# Reading a Binder's Interface, One Mutation at a Time

Target, an ArnR1-like winged helix-turn-helix domain-containing protein: MPRRTSIDLYAETLQVLRAKGGAERITKLSYGVGVPVDRLKTLLQRLAKAGLIRVEEKEEGTLYILTPRGVEFLKAYWKMKSFLSTLEEQ
Binder, starting design: MSKKEKAKKELVETVAFFIQIMAGLDDEEYKDFLEDLLVELISKLSLEEMEAVVDAFEEEFEEFIKENPKNAKKYKKALKEFKKEGKKLQ

Computed backbone of the complex, before any changes:
Amino acid sequence: MPRRTSIDLYAETLQVLRAKGGAERITKLSYGVGVPVDRLKTLLQRLAKAGLIRVEEKEEGTLYILTPRGVEFLKAYWKMKSFLSTLEEQ
Amino acid sequence: MSKKEKAKKELVETVAFFIQIMAGLDDEEYKDFLEDLLVELISKLSLEEMEAVVDAFEEEFEEFIKENPKNAKKYKKALKEFKKEGKKLQ
């Protein structure tokens, strides 16, 4: 089992965004998620394509913004983990 | 309804939600997402639970396929692999 799965990375990226107040720049996201900037750009493009974030070009740099759909993804992710944990119990 | 049966039912609904919410990804990204979802489920479920999830997932998936017909054969292949990988866990 190498690294976090793409689902885990999507959720962690969205969680870091949420913890940062819902918007952040790529260098701080890269630090918070623990993924190099180049890999994180690809992941952020996927999240934007799915509507889980949106991208704003600002004078001081690109801003990545958590959407309500991204919040729904996070809720579903933690629900899934909770249900799986329940199914593992005896 | 037992605690495990309720958790299984809720898991199926949550998985169906993930399938719908990530529909904006391109085919390769979507395939990767589905495979990672399968890995997460396979590591936690018995063969019997896996079969139940696959059956319920196929039912929810028919509606999704109507909305994304170009992905239909890819999704059916993923379901076959999901059942096959579930048997390996047992």

Domains of this family commonly bind DNA. The site has three areas. A greasy strip runs along a target helix through F73, A76, Y77, M80, F83, L84 and L87. A basic patch holds R46, K49 and R69. A short stretch near the target's start offers T5, S6, I7 and D8. The binder covers them mainly with its helix 1, its helix 2 and the loops beside them.

All structures here are computed, and each change in binding is judged by a structure prediction model's confidence in the interface, never by a lab measurement. A mutated design replaces the parent only if it is predicted to bind better.

## The loop between the helices, and nearby side chains

Step 1. Is the interaction with the target likely to be reinforced by Q20->R/D26->T/K31->E?

Result: No, it is predicted to be undermined, and the parent stays. The binder's D26, in the loop after helix 1, forms a salt bridge with the target's K49, while T26 hardly meets it. Position 20 only grazes the target's R69 before and after, and position 31 touches nothing steadily. Losing a charge pair may explain part of the drop, but three mutations arrive together.

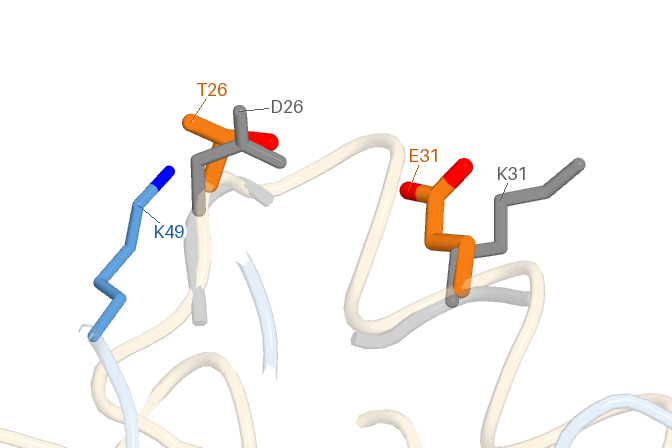
D26->T and K31->E near the target's K49, with the old side chains gray, the new ones orange and the target's residues blue. In every panel, a dashed line is a polar contact in that particular model; the text follows the consensus of the predictions, so the two can differ.

Step 2. Would the F17->R variant hurt the binder's grip on the target?

Result: No, binding is predicted to hold steady, so the parent stays. On helix 1, F17 packs against the target's E72 and A76, and R17 finds no steady partner. Nearby, Q20's backbone gains a hydrogen bond to the target's R69, I21 reaches E72 and L25 reaches A50, though I21 leaves L52 and R69. The gains possibly offset the losses.

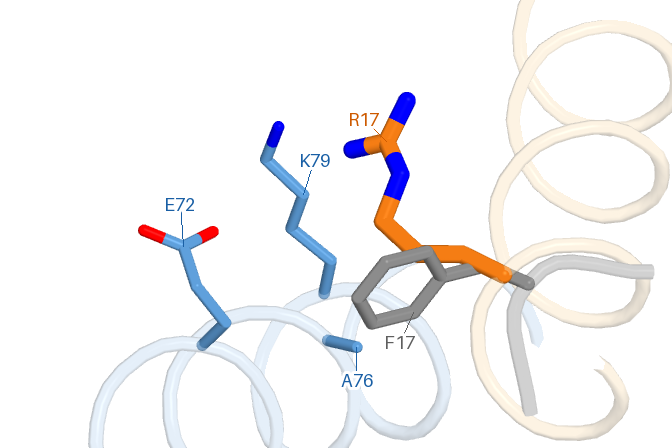
F17->R beside the target's E72, A76 and K79.

## Where helix 1 and helix 2 meet the target

Step 3. Is the E13->K/A23->H/L41->N variant better, worse, or the same as the parent for binding the target?

Result: Much worse, by prediction, and the parent stays. L41, on helix 2, packs against the target's L84; E13 and A23 have no steady target contact. The model finds no reliable placement for the variant, so its new contacts can't be read. Polar N beside greasy L84 is a plausible cause, not an isolated one.

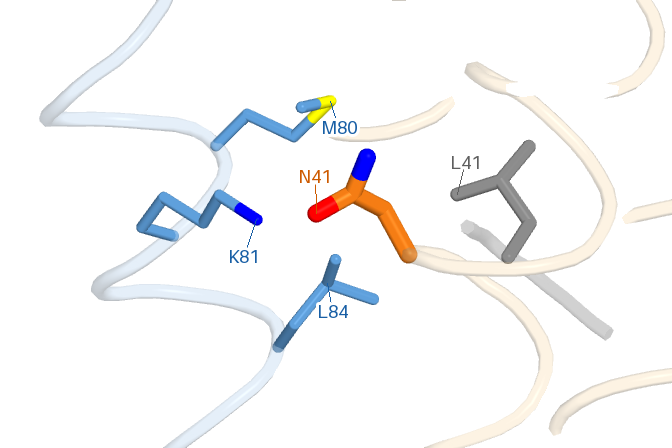
L41->N near the target's M80, K81 and L84, with the variant laid onto the earlier design's pose.

Step 4. Is the interaction likely to be reinforced by D36->E?

Result: No, it is predicted to be undermined, and the parent stays. D36, on helix 2, packs against the target's T5 and I7, and its side chain hydrogen-bonds to both the backbone and the side chain of S6. E36 carries the same charge on a longer side chain, yet its placement is uncertain. The extra length may spoil a close fit.

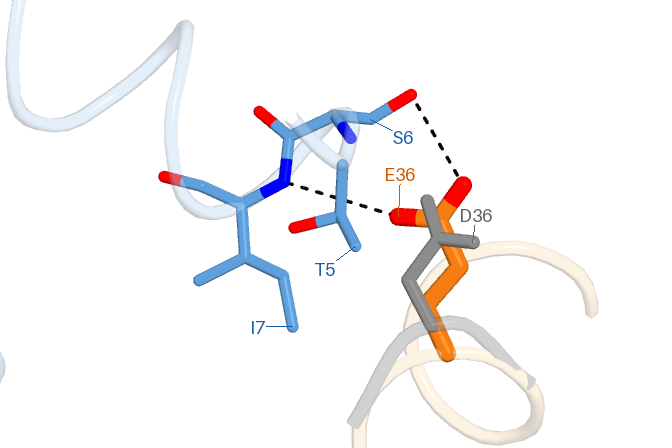
D36->E beside the target's T5, S6 and I7.

Step 5. Would the E10->D/L11->F/E40->I variant hurt the binder's grip?

Result: Yes, it is predicted to weaken binding greatly, so the parent stays. In the parent, E10 packs on the target's F83, and L11 packs on M80, F83 and L84. E40 packs on L84 and forms a salt bridge with K81, but also sits near the like-charged D8. The variant's pose is too uncertain to show what replaces these contacts. The bulkier ring at 11 may fit poorly, though the mutations can't be separated.

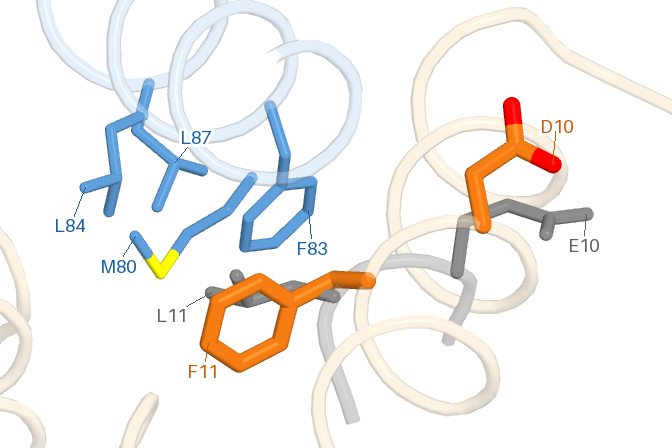
L11->F and E10->D near the target's M80, F83, L84 and L87.

Step 6. Is the L11->F/L25->I/F33->L variant better, worse, or the same as the parent?

Result: Much worse, the model predicts, and the parent is kept. L11 has the three greasy partners just described, L25 packs on the target's R46, and F33, on helix 2, packs on I7. Again the variant's pose can't be trusted. F11 has now appeared in two losing sets, which raises suspicion about its size without proving it.

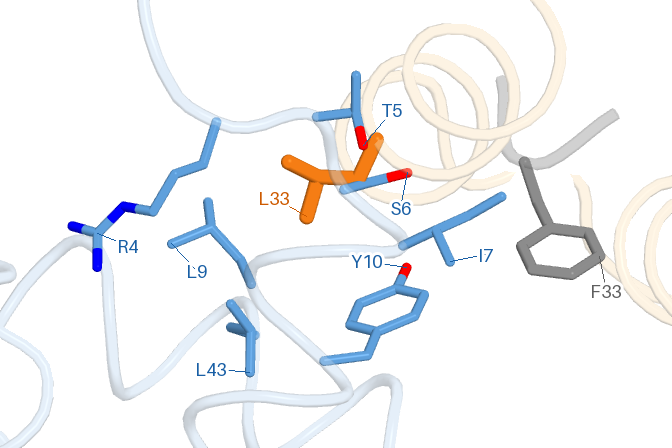
F33->L near the target's R4, T5, S6, I7, L9, Y10 and L43, with the variant laid onto the earlier design's pose.

Step 7. Is the interaction likely to be reinforced by K4->Q/E40->D/E49->Y?

Result: No, it is predicted to be undermined, and the parent stays. K4 packs on the target's L87, but Q4 has no steady contact. D40 gives up L84 and scarcely meets K81, perhaps because D is shorter than E. Y49 does gain packing on F83 and L87, but A7 loses T86 and L87, and E10 loses F83.

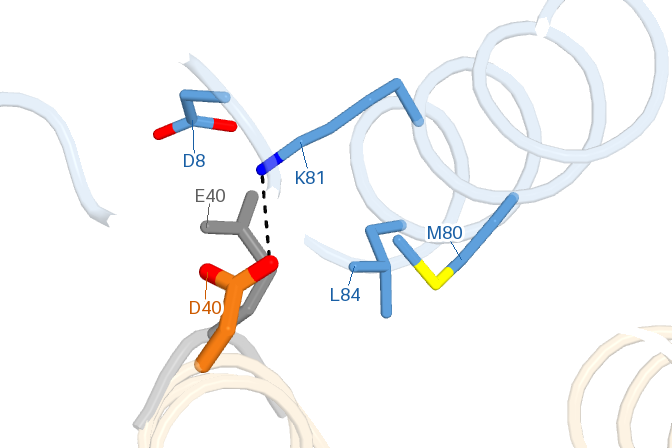
E40->D near the target's D8, M80, K81 and L84.

Step 8. Would the L11->Y/F18->V/L25->E variant hurt the binder's grip?

Result: Yes, it is predicted to weaken binding, and the parent stays. F18, on helix 1, packs on the target's F73, A76, Y77 and M80; L11 covers M80, F83 and L84; L25 lies on R46. The model gives no dependable view of the replacements. Y11 would bring a bulky ring and a polar group to a greasy spot, which may contribute, but the set can't be untangled.

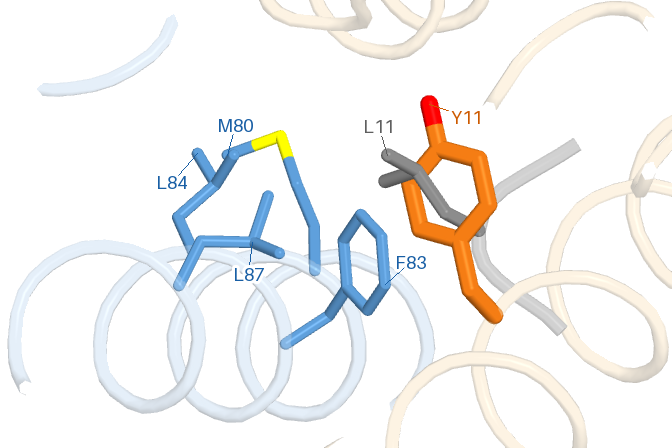
L11->Y near the target's M80, F83, L84 and L87.

## The greasy strip and its edges

Step 9. Is the A7->P/F18->W/G24->S variant better, worse, or the same as the parent?

Result: Much worse, by prediction, so the parent stays. A7, on helix 1, packs on the target's T86 and L87, F18 covers its four partners from F73 to M80, and G24 only brushes K49. None of the new contacts can be read with confidence. P commonly disrupts helices, so P7 is one likely contributor among three.

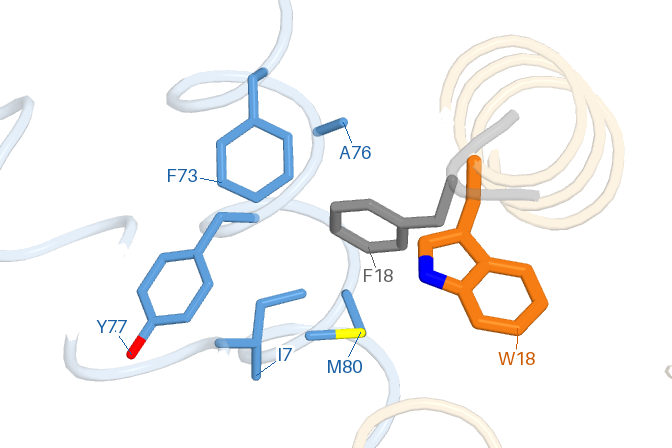
F18->W near the target's I7, F73, A76, Y77 and M80.

Step 10. Is the interaction likely to be reinforced by F17->N/D26->S/L41->N?

Result: No, it is predicted to be badly undermined, and the parent stays. F17 packs on the target's E72 and A76, D26 pairs with K49, and L41 packs on L84. The variant's pose is unreliable. S26 has no charge to offer K49, which may matter, but N41 is a suspect too.

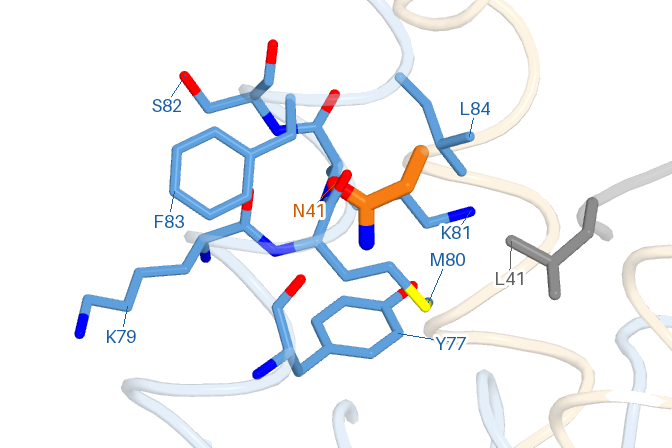
L41->N near the target's Y77, K79, M80, K81, S82, F83 and L84, with the variant laid onto the earlier design's pose.

Step 11. Would the E29->D/L34->A/E51->Q variant hurt the binder's grip?

Result: Yes, it is predicted to weaken binding greatly, and the parent stays. E29, at the start of helix 2, packs on the target's R46 and forms salt bridges with R46 and K49. L34 and E51 have no steady target contact. The new pose is unclear. D29 keeps the charge but is shorter, so it may cover the basic patch less well; the other two mutations leave that open.

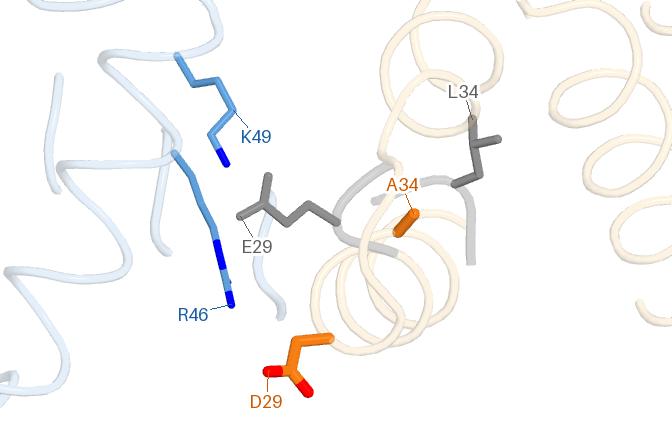
E29->D and L34->A near the target's R46 and K49, with the variant laid onto the earlier design's pose.

Step 12. Is the A7->F/L11->A/F18->L variant better, worse, or the same as the parent?

Result: Worse, by prediction, and the parent stays. F7 packs on the target's F83 and L87, but A11 keeps only F83, and L18 has no steady contact. The whole binder shifts: D27 gains a salt bridge with R69, and Y30 packs on L52 and R69, while K4 loses L87, E10 loses F83 and T14 loses A76. Small A11 offers less greasy surface, a possible factor, but the shift blurs each mutation's share.

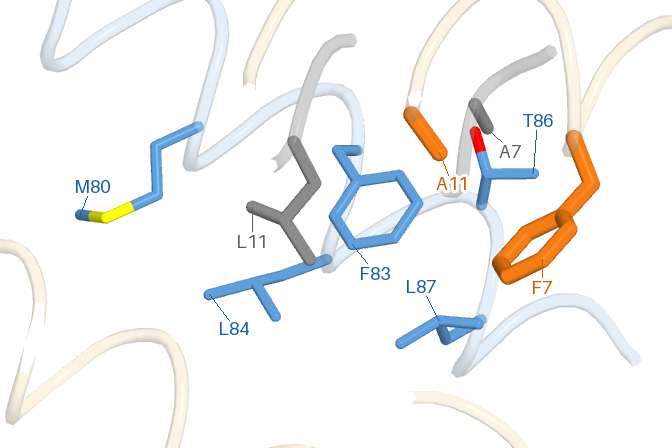
A7->F and L11->A near the target's M80, F83, L84, T86 and L87.

Step 13. Is the interaction likely to be reinforced by L41->N?

Result: No, it is predicted to be badly undermined, so the parent stays. This time N41 stands alone. L41's packing on the target's L84 is replaced by a side chain whose position the model can't settle. Polar N is probably a poor match for greasy L84.

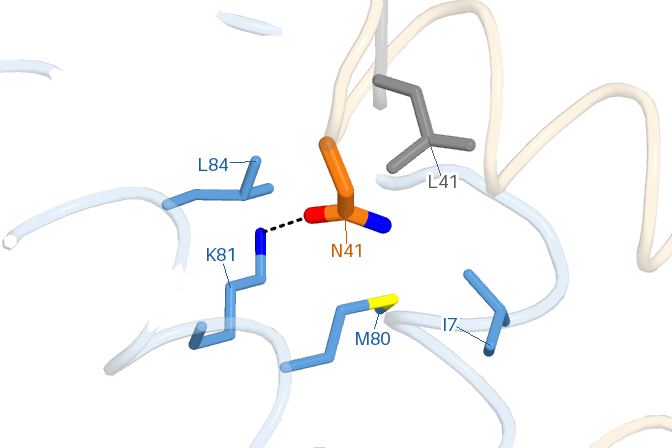
L41->N near the target's I7, M80, K81 and L84.

Step 14. Would the F18->L/N68->D/G86->L variant hurt the binder's grip?

Result: No, it is predicted to improve it greatly, and this variant becomes the parent. L18 still packs on the target's F73, A76 and M80, giving up only Y77. Positions 68 and 86 have no steady target contact before or after. T14 gains K79 and F83, L37 gains M80, and E29 loses its salt bridge with R46. L18 evidently stays greasy enough for the strip, but the contacts don't explain so large a gain or say which mutation earns it.

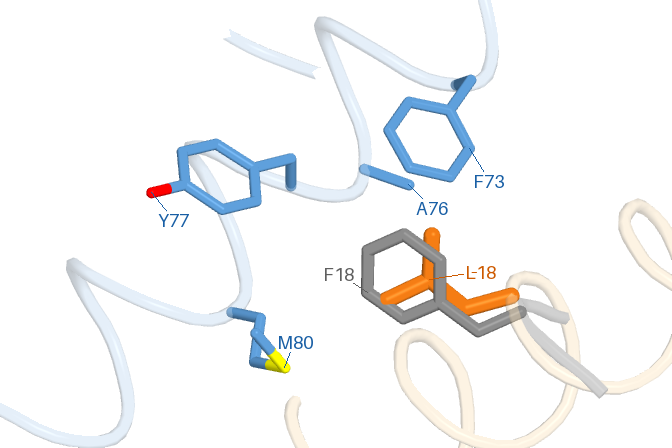
F18->L near the target's F73, A76, Y77 and M80.

## The basic patch, helix 2 and the loop after it

Step 15. Is the E29->D variant better, worse, or the same as the parent?

Result: Much worse, by prediction, and the parent stays. E29 packs on the target's R46 and K49 and pairs with K49. D29 keeps only the salt bridge. F33 gains F73, but A7 and L45 each lose L87, and T14 loses F83. With the charge unchanged, the shorter side chain is the likely problem.

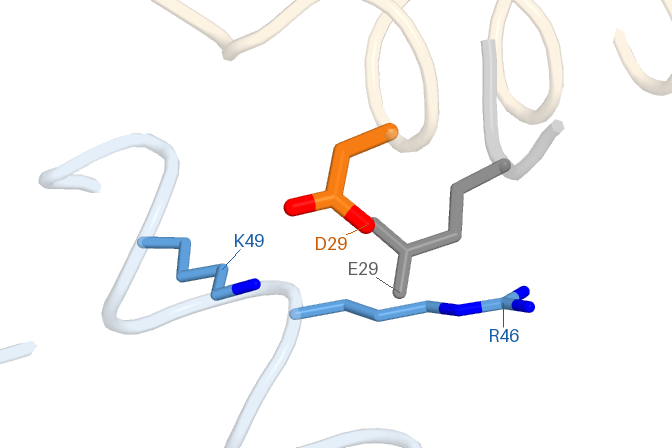
E29->D near the target's R46 and K49.

Step 16. Is the interaction likely to be reinforced by E40->I/E49->N/A52->M?

Result: Yes, it is predicted to be reinforced, and this variant is the new parent. E40 gives up its salt bridge with the target's K81 and its packing on L84; I40 packs on T5, I7 and M80 instead. N49 loses a faint touch on L87, and position 52 has no steady contact either way. K44 gains a salt bridge with E88, while K4 loses L87 and T14 loses F83. Greasy I40 beside I7 and M80 is a sensible match, though the mutations come as a set.

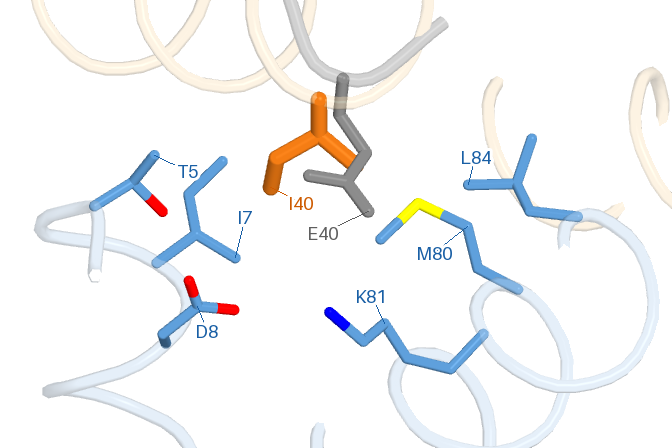
E40->I near the target's T5, I7, D8, M80, K81 and L84.

Step 17. Would the A7->I variant hurt the binder's grip?

Result: No, it is predicted to improve it, and this variant becomes the parent. A7 and I7 pack on the same target residues, F83, T86 and L87, and K3 loses T86. The larger greasy side chain probably covers those partners more fully.

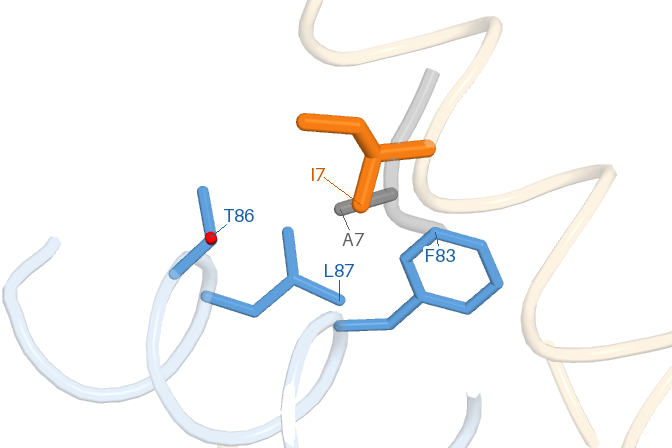
A7->I near the target's F83, T86 and L87.

Step 18. Is the L41->N/S43->K/K44->A variant better, worse, or the same as the parent?

Result: Worse, by prediction, and the parent stays. N41 only skims the target's M80 and L84. K44 packs on L84 and E88 and pairs with E88, whereas A44 packs on L87 alone. Position 43 has no steady contact. F33 gains F73, but V15 loses M80, and L45 loses L84 and L87. Uncharged A44 can't pair with E88, which may add to the cost of N41.

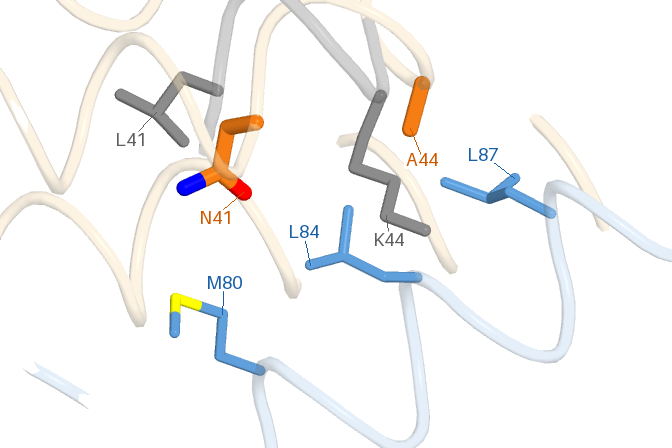
K44->A and L41->N near the target's M80, L84 and L87, with the old binder laid onto the new pose.

Step 19. Is the interaction likely to be reinforced by L45->G?

Result: No, it is predicted to be badly undermined, and the parent stays. L45, in the loop after helix 2, packs on the target's L84 and L87, and G45 has no steady contact. Without a side chain, G probably leaves that greasy surface uncovered.

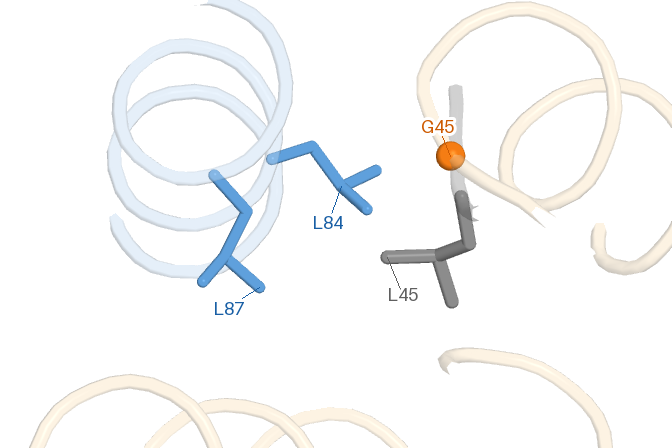
L45->G near the target's L84 and L87.

## The best design

The step 17 variant is the best overall, and is predicted to bind far better than the starting design.

Binder, final design: MSKKEKIKKELVETVAFLIQIMAGLDDEEYKDFLEDLLVILISKLSLENMEMVVDAFEEEFEEFIKEDPKNAKKYKKALKEFKKELKKLQ

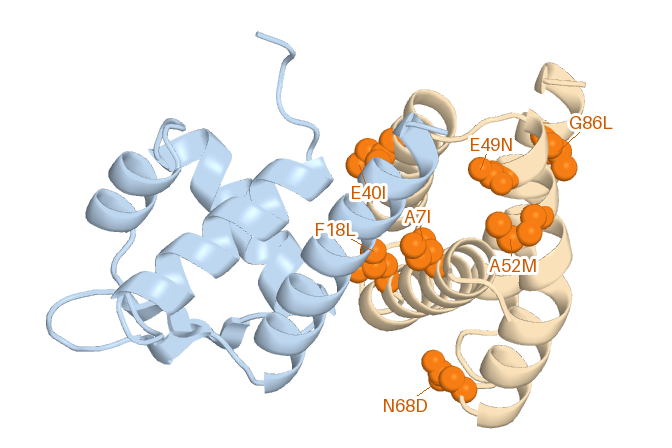
The whole final complex, with the target pale blue, the binder pale orange and the side chains that differ from the start shown as orange spheres.

## What this target wants from a binder

The predictions favor greasy side chains along the strip from F73 to L87. The clearest cases are L41 and L45, where N and G each do great harm alone, and position 7, where I alone beats A. L11 looks worth keeping, since F, Y and A appear only in losing sets. At 18, L belongs to the most helpful set but also to one losing set, so its own value is unsettled. I40 is similar: it suits I7 and M80 in a winning set, yet also appears in a losing one.

Near the basic patch, the predictions favor acids of the right length. E29 should stay E, because D alone is much worse. D26 pairs with K49, and its uncharged replacements occur only in losing sets. Facing S6, D36 is preferred to the longer E. K44 suits E88, though its loss was tested only alongside other mutations.

F17 seems more forgiving, as R alone leaves predicted binding about the same. What to avoid, then, is polar or missing side chains against L84 and L87, and a change of length where an acid already fits.